Shaping a nanobody against a DUF1330 domain-containing protein

The starting design is a nanobody (VHH) that rests its CDR3 loop on a DUF1330 domain-containing protein from Pseudomonadota.

Target sequence: MSAFVVALARIDINNRNLQTYIKKSEKLAEEYGGQYIIRGPSDTIIEGDYLIDRSLVVLEFTTLAKAESFFFSDSYQKEIKPLRAGTGIYDVAIYEAP

Starting design: QVQLQESGGGLVQAGGSLRLSCAASGGTLSDYTVAWFRQAPGKAREFAAGIKWSTGRTDYEDSVKGRFTISRDNAKNTMYLQMNSLKPEDTAVYYCAASTLNSLYLARYENFLDYWGKGTQVTVSS

A model of the two together, with the target as the first chain:
């Protein structure tokens, strides 16, 4: 079953460490067979205020095992994730498709 | 591996028009977001317009919106920038660039563009 790493974040896109994080996370995700389906702000806000000024990430993997292997890898946790420290407020979860 | 080559720059009077071309070789642009950046004398290089190749969706910097139109020709593997109602402040070197991240949003920021052309000079005289 496909699996998704989903994030909502308020970020400072001009932060150089965040920009490096974005590049490195994309490359590492690709190595695990992941594909970013969505990465950016909303195009149109339909209803409510929570999504205003938040970026959405939807990163798809072919299996939950691959999504978890990527997210909990030493490369991501020790080398890449620290680059986004202090760059914003992040809410992140992994979802498996039914 | 994609190589980009701009053409169509030159001297034009204020109020005039130019069409810039960006031809790609060494690969198709189908998986890329492609953008025009410009660098005025003494200023940083800044985003002007972008297009997501697969969907044709476009984005524009506010100061060019309504005057510039970005477009693509799949058959020719070429992006265009139609620049109308040109002003002296549009004087700059114009660069085409491509992003492997394939995000229209991220393509606004220079650091996310992976492939760059050499640039073409546009000079708008008063």

Every structure and every statement about binding here comes from prediction, with nothing measured. Numbering is sequential along each chain, with no antibody scheme. Target residues are called out as such, and all others are the binder's.

F112 lies against target loop residue I13 and helix residues Q19, I22 and K23. N111 hydrogen-bonds to target Q19 and, through its backbone, to K23. L101 touches target E26, Y109 meets target I13, and Y105 covers target G40 and P41 at a strand's end. Each step mutates the working design, the best so far, and is compared with it. Mutations lie in CDR3 unless noted.

1. What does Y109->N do? Predicted binding is reduced. The ring's contact with target I13 gives way to a hydrogen bond with target N14, and L106 picks up target R39. Covering the nonpolar isoleucine seems worth more than these gains. The starting design stays.

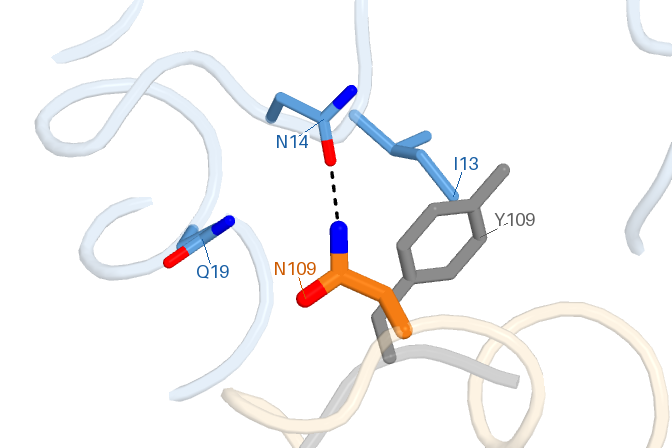
Y109->N near target I13, N14 and Q19, with the old side chain gray, the new one orange and target residues blue. These views use one predicted model apiece and draw its polar contacts as dashes; a bond that most other predictions lack is treated as absent in the text.

2. How do N111->G and F112->L fare together? Predicted binding is essentially unchanged, and neither is kept. Glycine gives up target Q19 but retains the backbone bond to K23. Leucine holds the target helix without reaching I13, while L101 gains target K23, perhaps offsetting the losses.

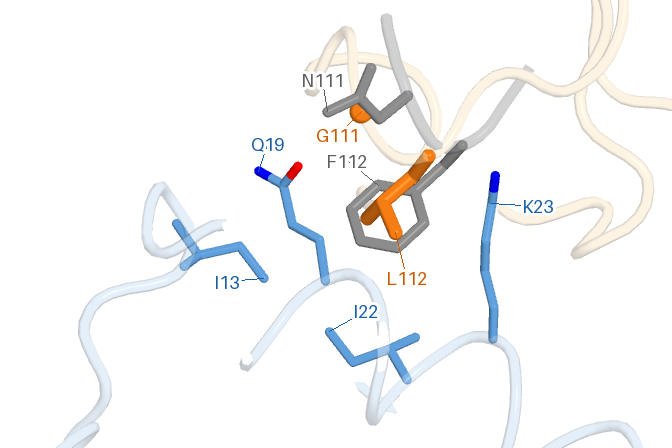
F112->L and N111->G beside target I13, Q19, I22 and K23.

3. What about N102->S with N111->G? Computed binding goes up, and both enter the working design. N102 has no steady contact, whereas serine bonds to target E26 through side chain and backbone. Glycine again loses target Q19, L101 gains target K23, and S103 bonds to target R39's backbone. A hydroxyl suits a carboxylate, though neither mutation is tested alone.

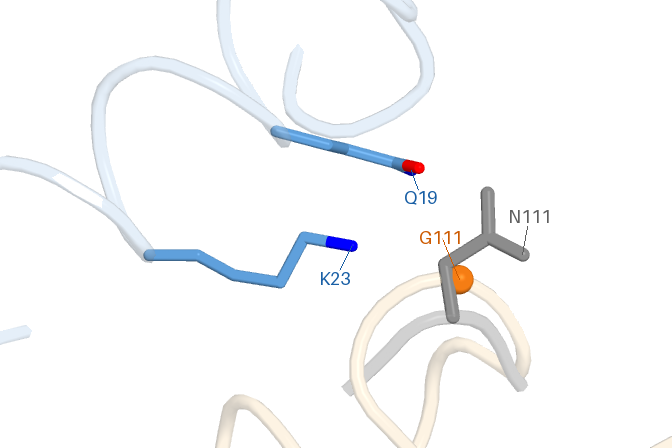
N111->G beside target Q19 and K23.

4. What follows from K52->S in CDR2, L101->F and R108->N? Predicted binding is greatly reduced, and no reliable pose emerges, so all are dropped. Of the original residues only L101 steadily touches the target, at K23 and E26, but the cause cannot be singled out.

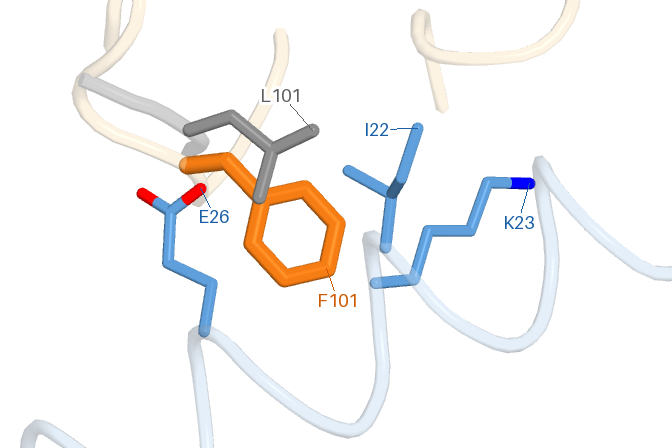
L101->F near target I22, K23 and E26.

5. How does S103->N compare? Computed binding goes down, and serine stays. Both residues hydrogen-bond to the backbone of target R39, so the contacts do not explain the difference.

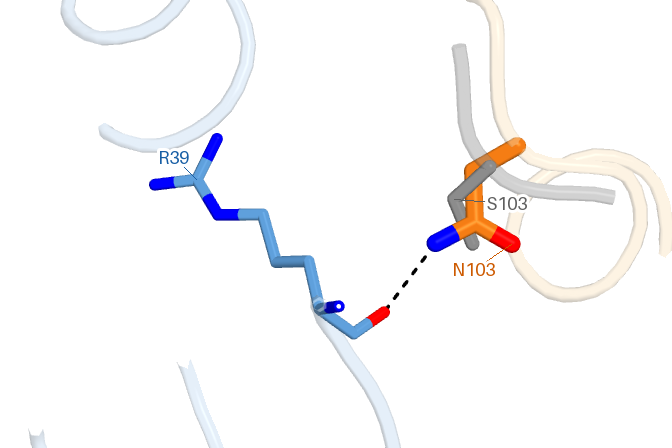
S103->N beside target R39.

6. What happens with Y109->K and F112->V? Computed binding goes down sharply, leaving the binder's placement uncertain. Both original rings touch target I13, and F112 also spans the target helix. A charged chain and a short branched one probably cover this patch poorly. Neither is kept.

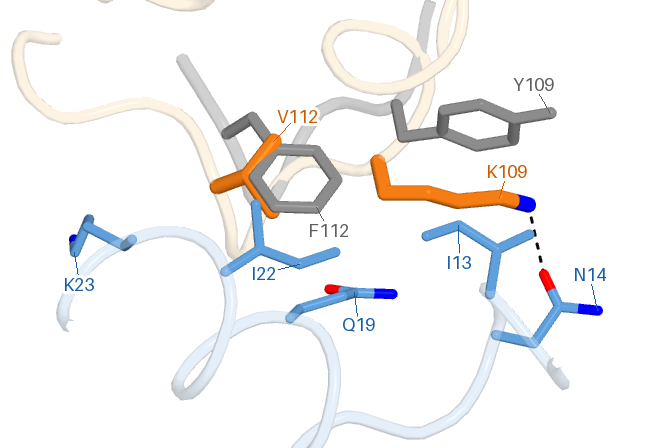
F112->V and Y109->K near target I13, N14, Q19, I22 and K23.

7. And R57->Y in CDR2, with Y105->W and F112->N? Predicted binding is much reduced, and the set is discarded. Tryptophan extends from target P41 to G40 and I13, L101 and L106 reach target I22, and D114 pairs with target K23. However, R57's salt bridge to target D43 disappears, and N112 only grazes the patch phenylalanine covers. These losses may outweigh the gains.

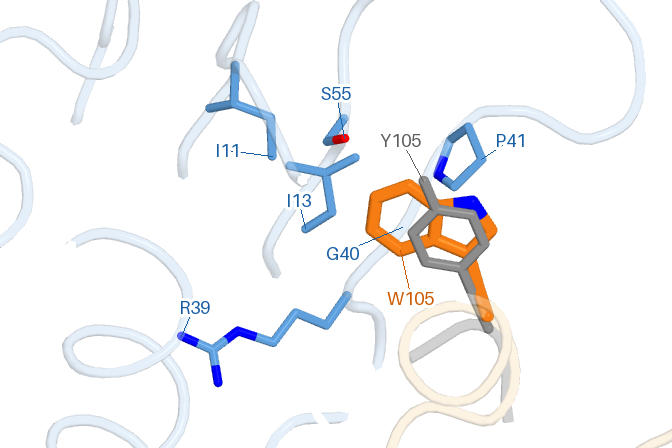
Y105->W among target residues including I13, R39, G40 and P41.

8. What comes of K52->L in CDR2 plus F112->L? Predicted binding is reduced, so the working design stands. Position 52 has no steady contact either way. L112 keeps target Q19 and I22 but loses I13 and K23, and S102's bonds to target E26 vanish. New contacts from L101 to target I22 and D114 to target K23 apparently fail to compensate.

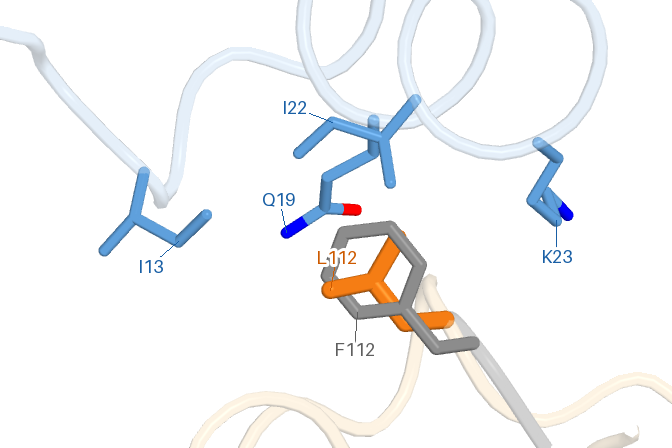
F112->L beside target I13, Q19, I22 and K23.

9. What is the effect of Y109->N with F112->N? Computed binding goes down steeply, with no dependable pose, and both are dropped. Small polar amides replace two rings lying on target I13, plausibly removing too much nonpolar contact.

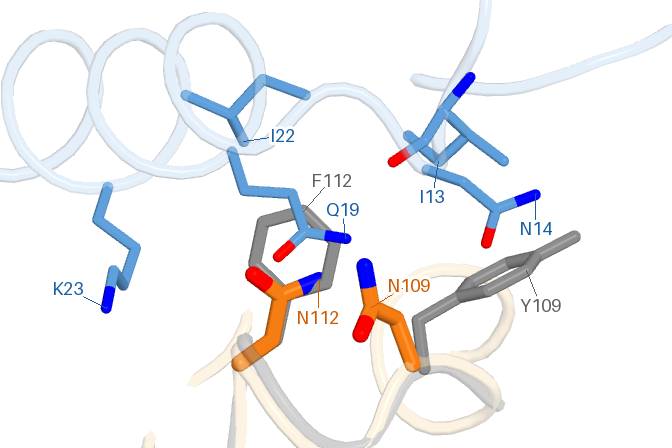
F112->N and Y109->N, laid onto the earlier design's pose, near target I13, N14, Q19, I22 and K23.

10. What does L106->F bring? Predicted binding is improved, and the mutation is carried forward. Leucine only brushes target I13 and I22, while phenylalanine settles against both and against R39. The larger ring likely fills the space between the target's loop, helix and strand. L101 also gains target I22, and D114 forms a salt bridge with target K23.

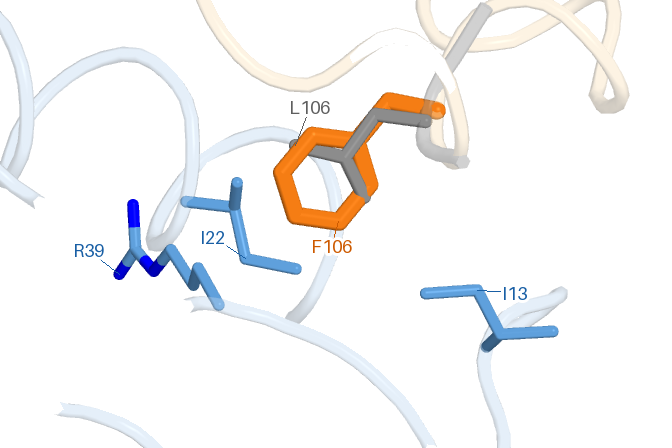
L106->F among target I13, I22 and R39.

11. How about Y32->N in CDR1, K52->L in CDR2 and T100->P? Computed binding goes down, and none is kept. Positions 32 and 52 lack steady target contacts before and after, and either residue at 100 just skims target E26. The contacts offer no explanation.

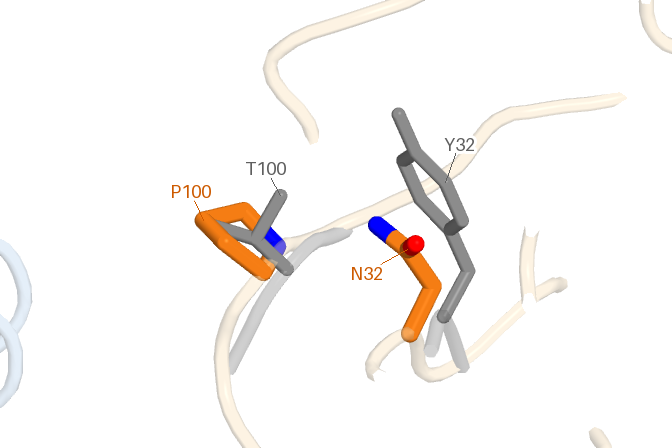
T100->P and Y32->N, with no target residue close enough to be drawn.

12. Where does Y105->L lead? Predicted binding is greatly reduced, so tyrosine stays. Its ring touches target I13 and P41, whereas leucine reaches only P41, and L101 loses target I22. Being nonpolar seems insufficient here without the ring's breadth.

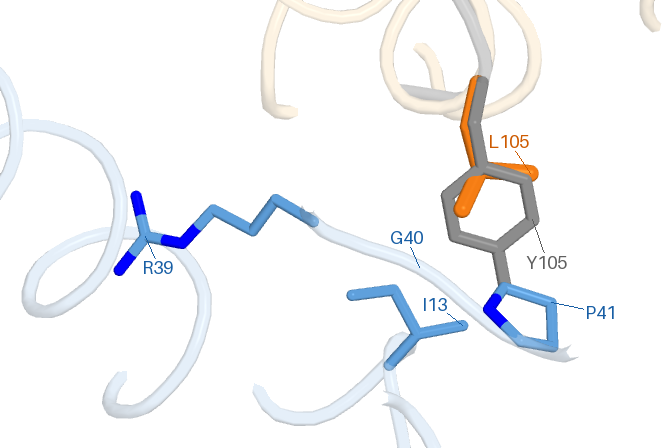
Y105->L near target I13, R39, G40 and P41.

13. What do L101->F and S103->I do together? Computed binding goes down a long way, and both are set aside. F101 meets the same target residues as leucine, I22, K23 and E26. I103 presses on target R39, which serine here barely reaches, and E110 pairs with target R16. These added contacts leave the decline unexplained.

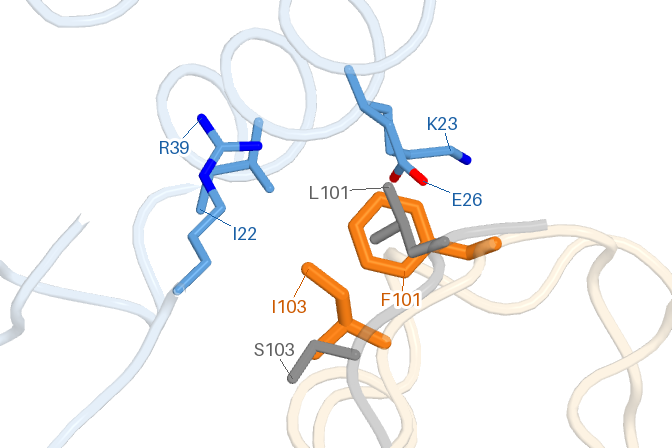
L101->F and S103->I beside target I22, K23, E26 and R39.

14. How do T100->Y, Y109->R and F112->Y perform? Predicted binding is much reduced, and none is retained. Y100 bonds to target E30, where threonine only skims E26. R109 still touches target I13, and Y112 keeps phenylalanine's contacts while bonding to that residue's backbone. Charge beside the isoleucine may be costly, but the contacts show no clear cause.

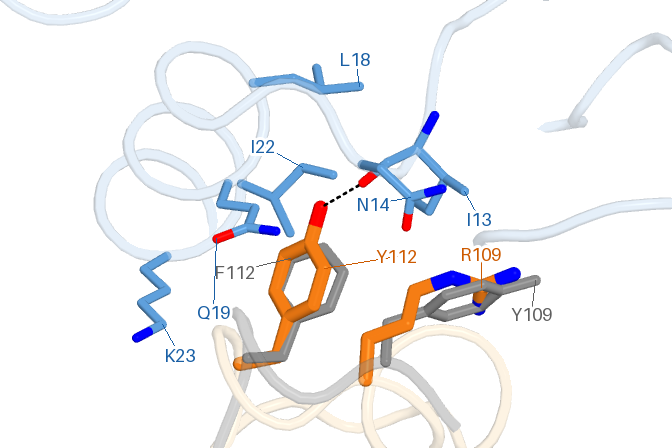
F112->Y and Y109->R among target residues including I13, Q19 and I22.

15. What about K52->L in CDR2, T100->P and F112->L? Predicted binding is improved, and all three join the working design. Position 52 still has no steady contact, proline skims target E26 as threonine does, and L101 loses target I22. Unlike in steps 2 and 8, L112 matches phenylalanine's contacts, target I13, Q19 and I22, perhaps helped by F106. Proline may stiffen the loop, but the contacts do not explain the gain, and no mutation is isolated.

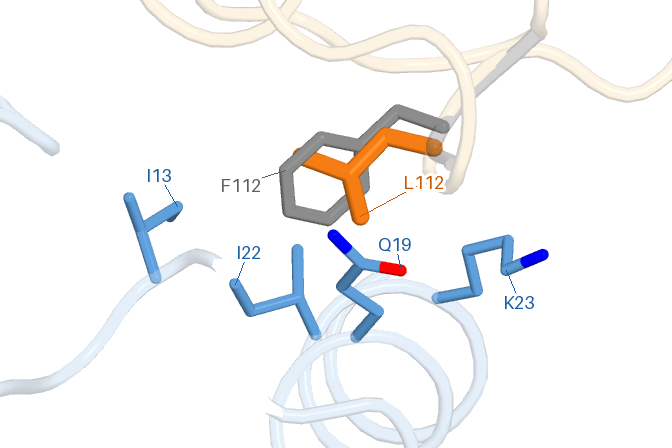
F112->L beside target I13, Q19, I22 and K23.

16. What results from S102->D with Y105->N? Computed binding goes down sharply, and both are dropped. Aspartate loses serine's bonds to target E26, plausibly because like charges repel. Asparagine keeps target P41 but gives up I13 and G40. L112 also loses target I13, although L101 regains target I22.

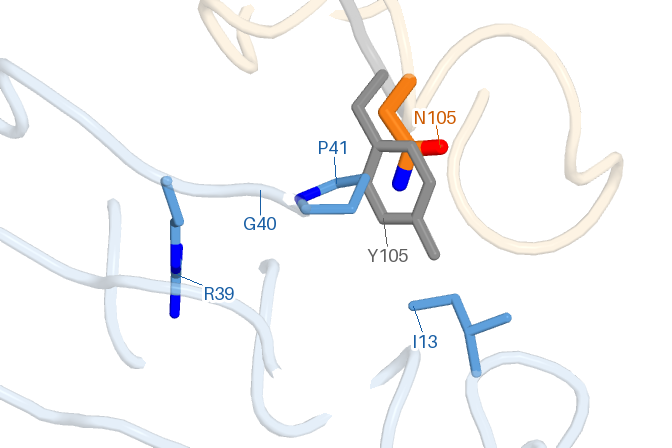
Y105->N near target I13, R39, G40 and P41.

17. And S103->E, F106->Y and Y109->D? Predicted binding is greatly reduced, with no trustworthy pose, so the working design holds. The mutations remove the serine bonded to target R39's backbone and make two residues touching target I13 more polar. Any of them could contribute.

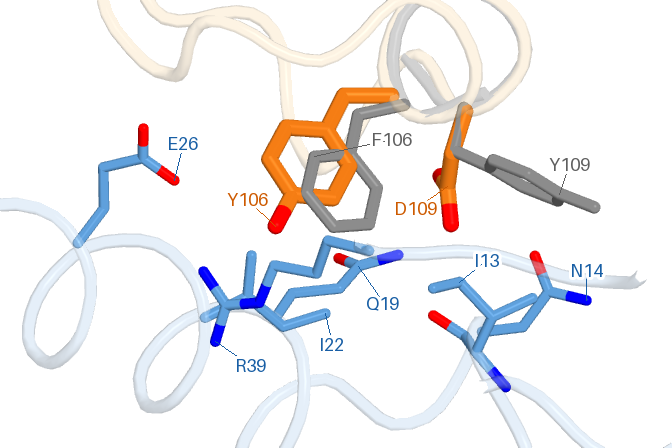
F106->Y and Y109->D, laid onto the earlier design's pose, near target residues including I13, I22 and R39.

18. What happens with Y105->L, Y109->R and G111->N? Computed binding goes down steeply, the pose is uncertain, and none is kept. Both tyrosines touching target I13 are replaced, along with the glycine bonded to target K23. Y105->L is costly alone in step 12, so it may account for much of this.

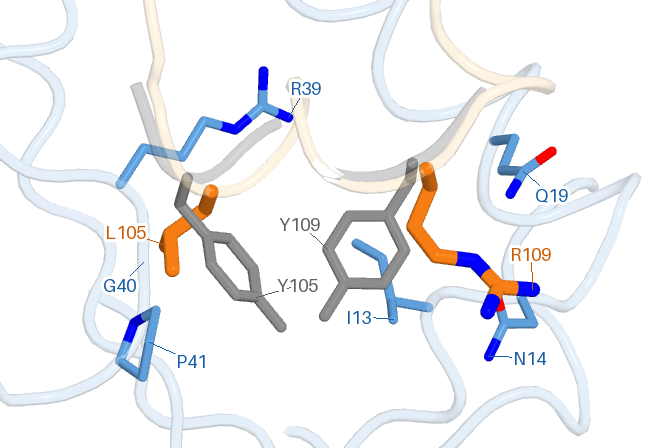
Y105->L and Y109->R, laid onto the earlier design's pose, near target residues including I13, G40 and P41.

The best design comes from step 15 and carries K52->L, T100->P, N102->S, L106->F, N111->G and F112->L. Its predicted binding is greatly improved over the start, and its modelled interface is confident.

Final design: QVQLQESGGGLVQAGGSLRLSCAASGGTLSDYTVAWFRQAPGKAREFAAGILWSTGRTDYEDSVKGRFTISRDNAKNTMYLQMNSLKPEDTAVYYCAASPLSSLYFARYEGLLDYWGKGTQVTVSS

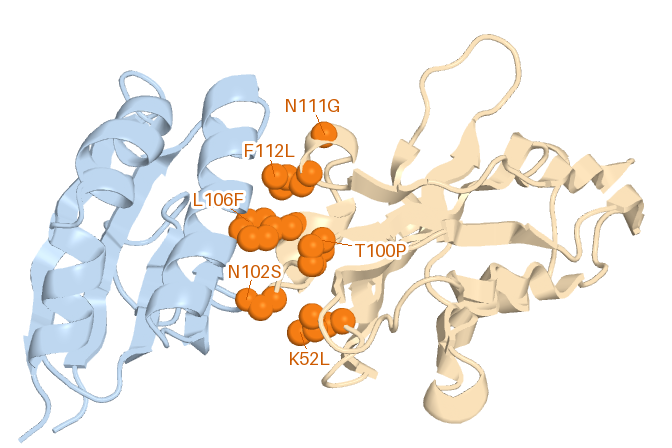
The whole final complex, with the target pale blue, the binder pale orange and side chains that differ from the start as orange spheres.

So what does this target want? The predictions favor broad nonpolar cover of target I13 and its surroundings, supplied by CDR3. Single mutations support phenylalanine at 106, reaching target I13, I22 and R39, tyrosine at 105 over target I13, G40 and P41, and tyrosine at 109 on target I13. Position 112 suits phenylalanine or, in the final context, leucine, and L101 lies along the target helix.

Around this patch, the predictions favor small residues and well-placed polar contacts: S102 bonded to target E26, S103 to target R39's backbone, G111's backbone to target K23, and D114 paired with that lysine. They disfavor smaller or charged replacements for the tyrosines, polar residues at 112, larger ones at 101 or 103, and an acid facing target E26, though much of this evidence comes from combined mutations. An extra hydrogen bond does not by itself improve predicted binding, especially when it costs contact with target I13.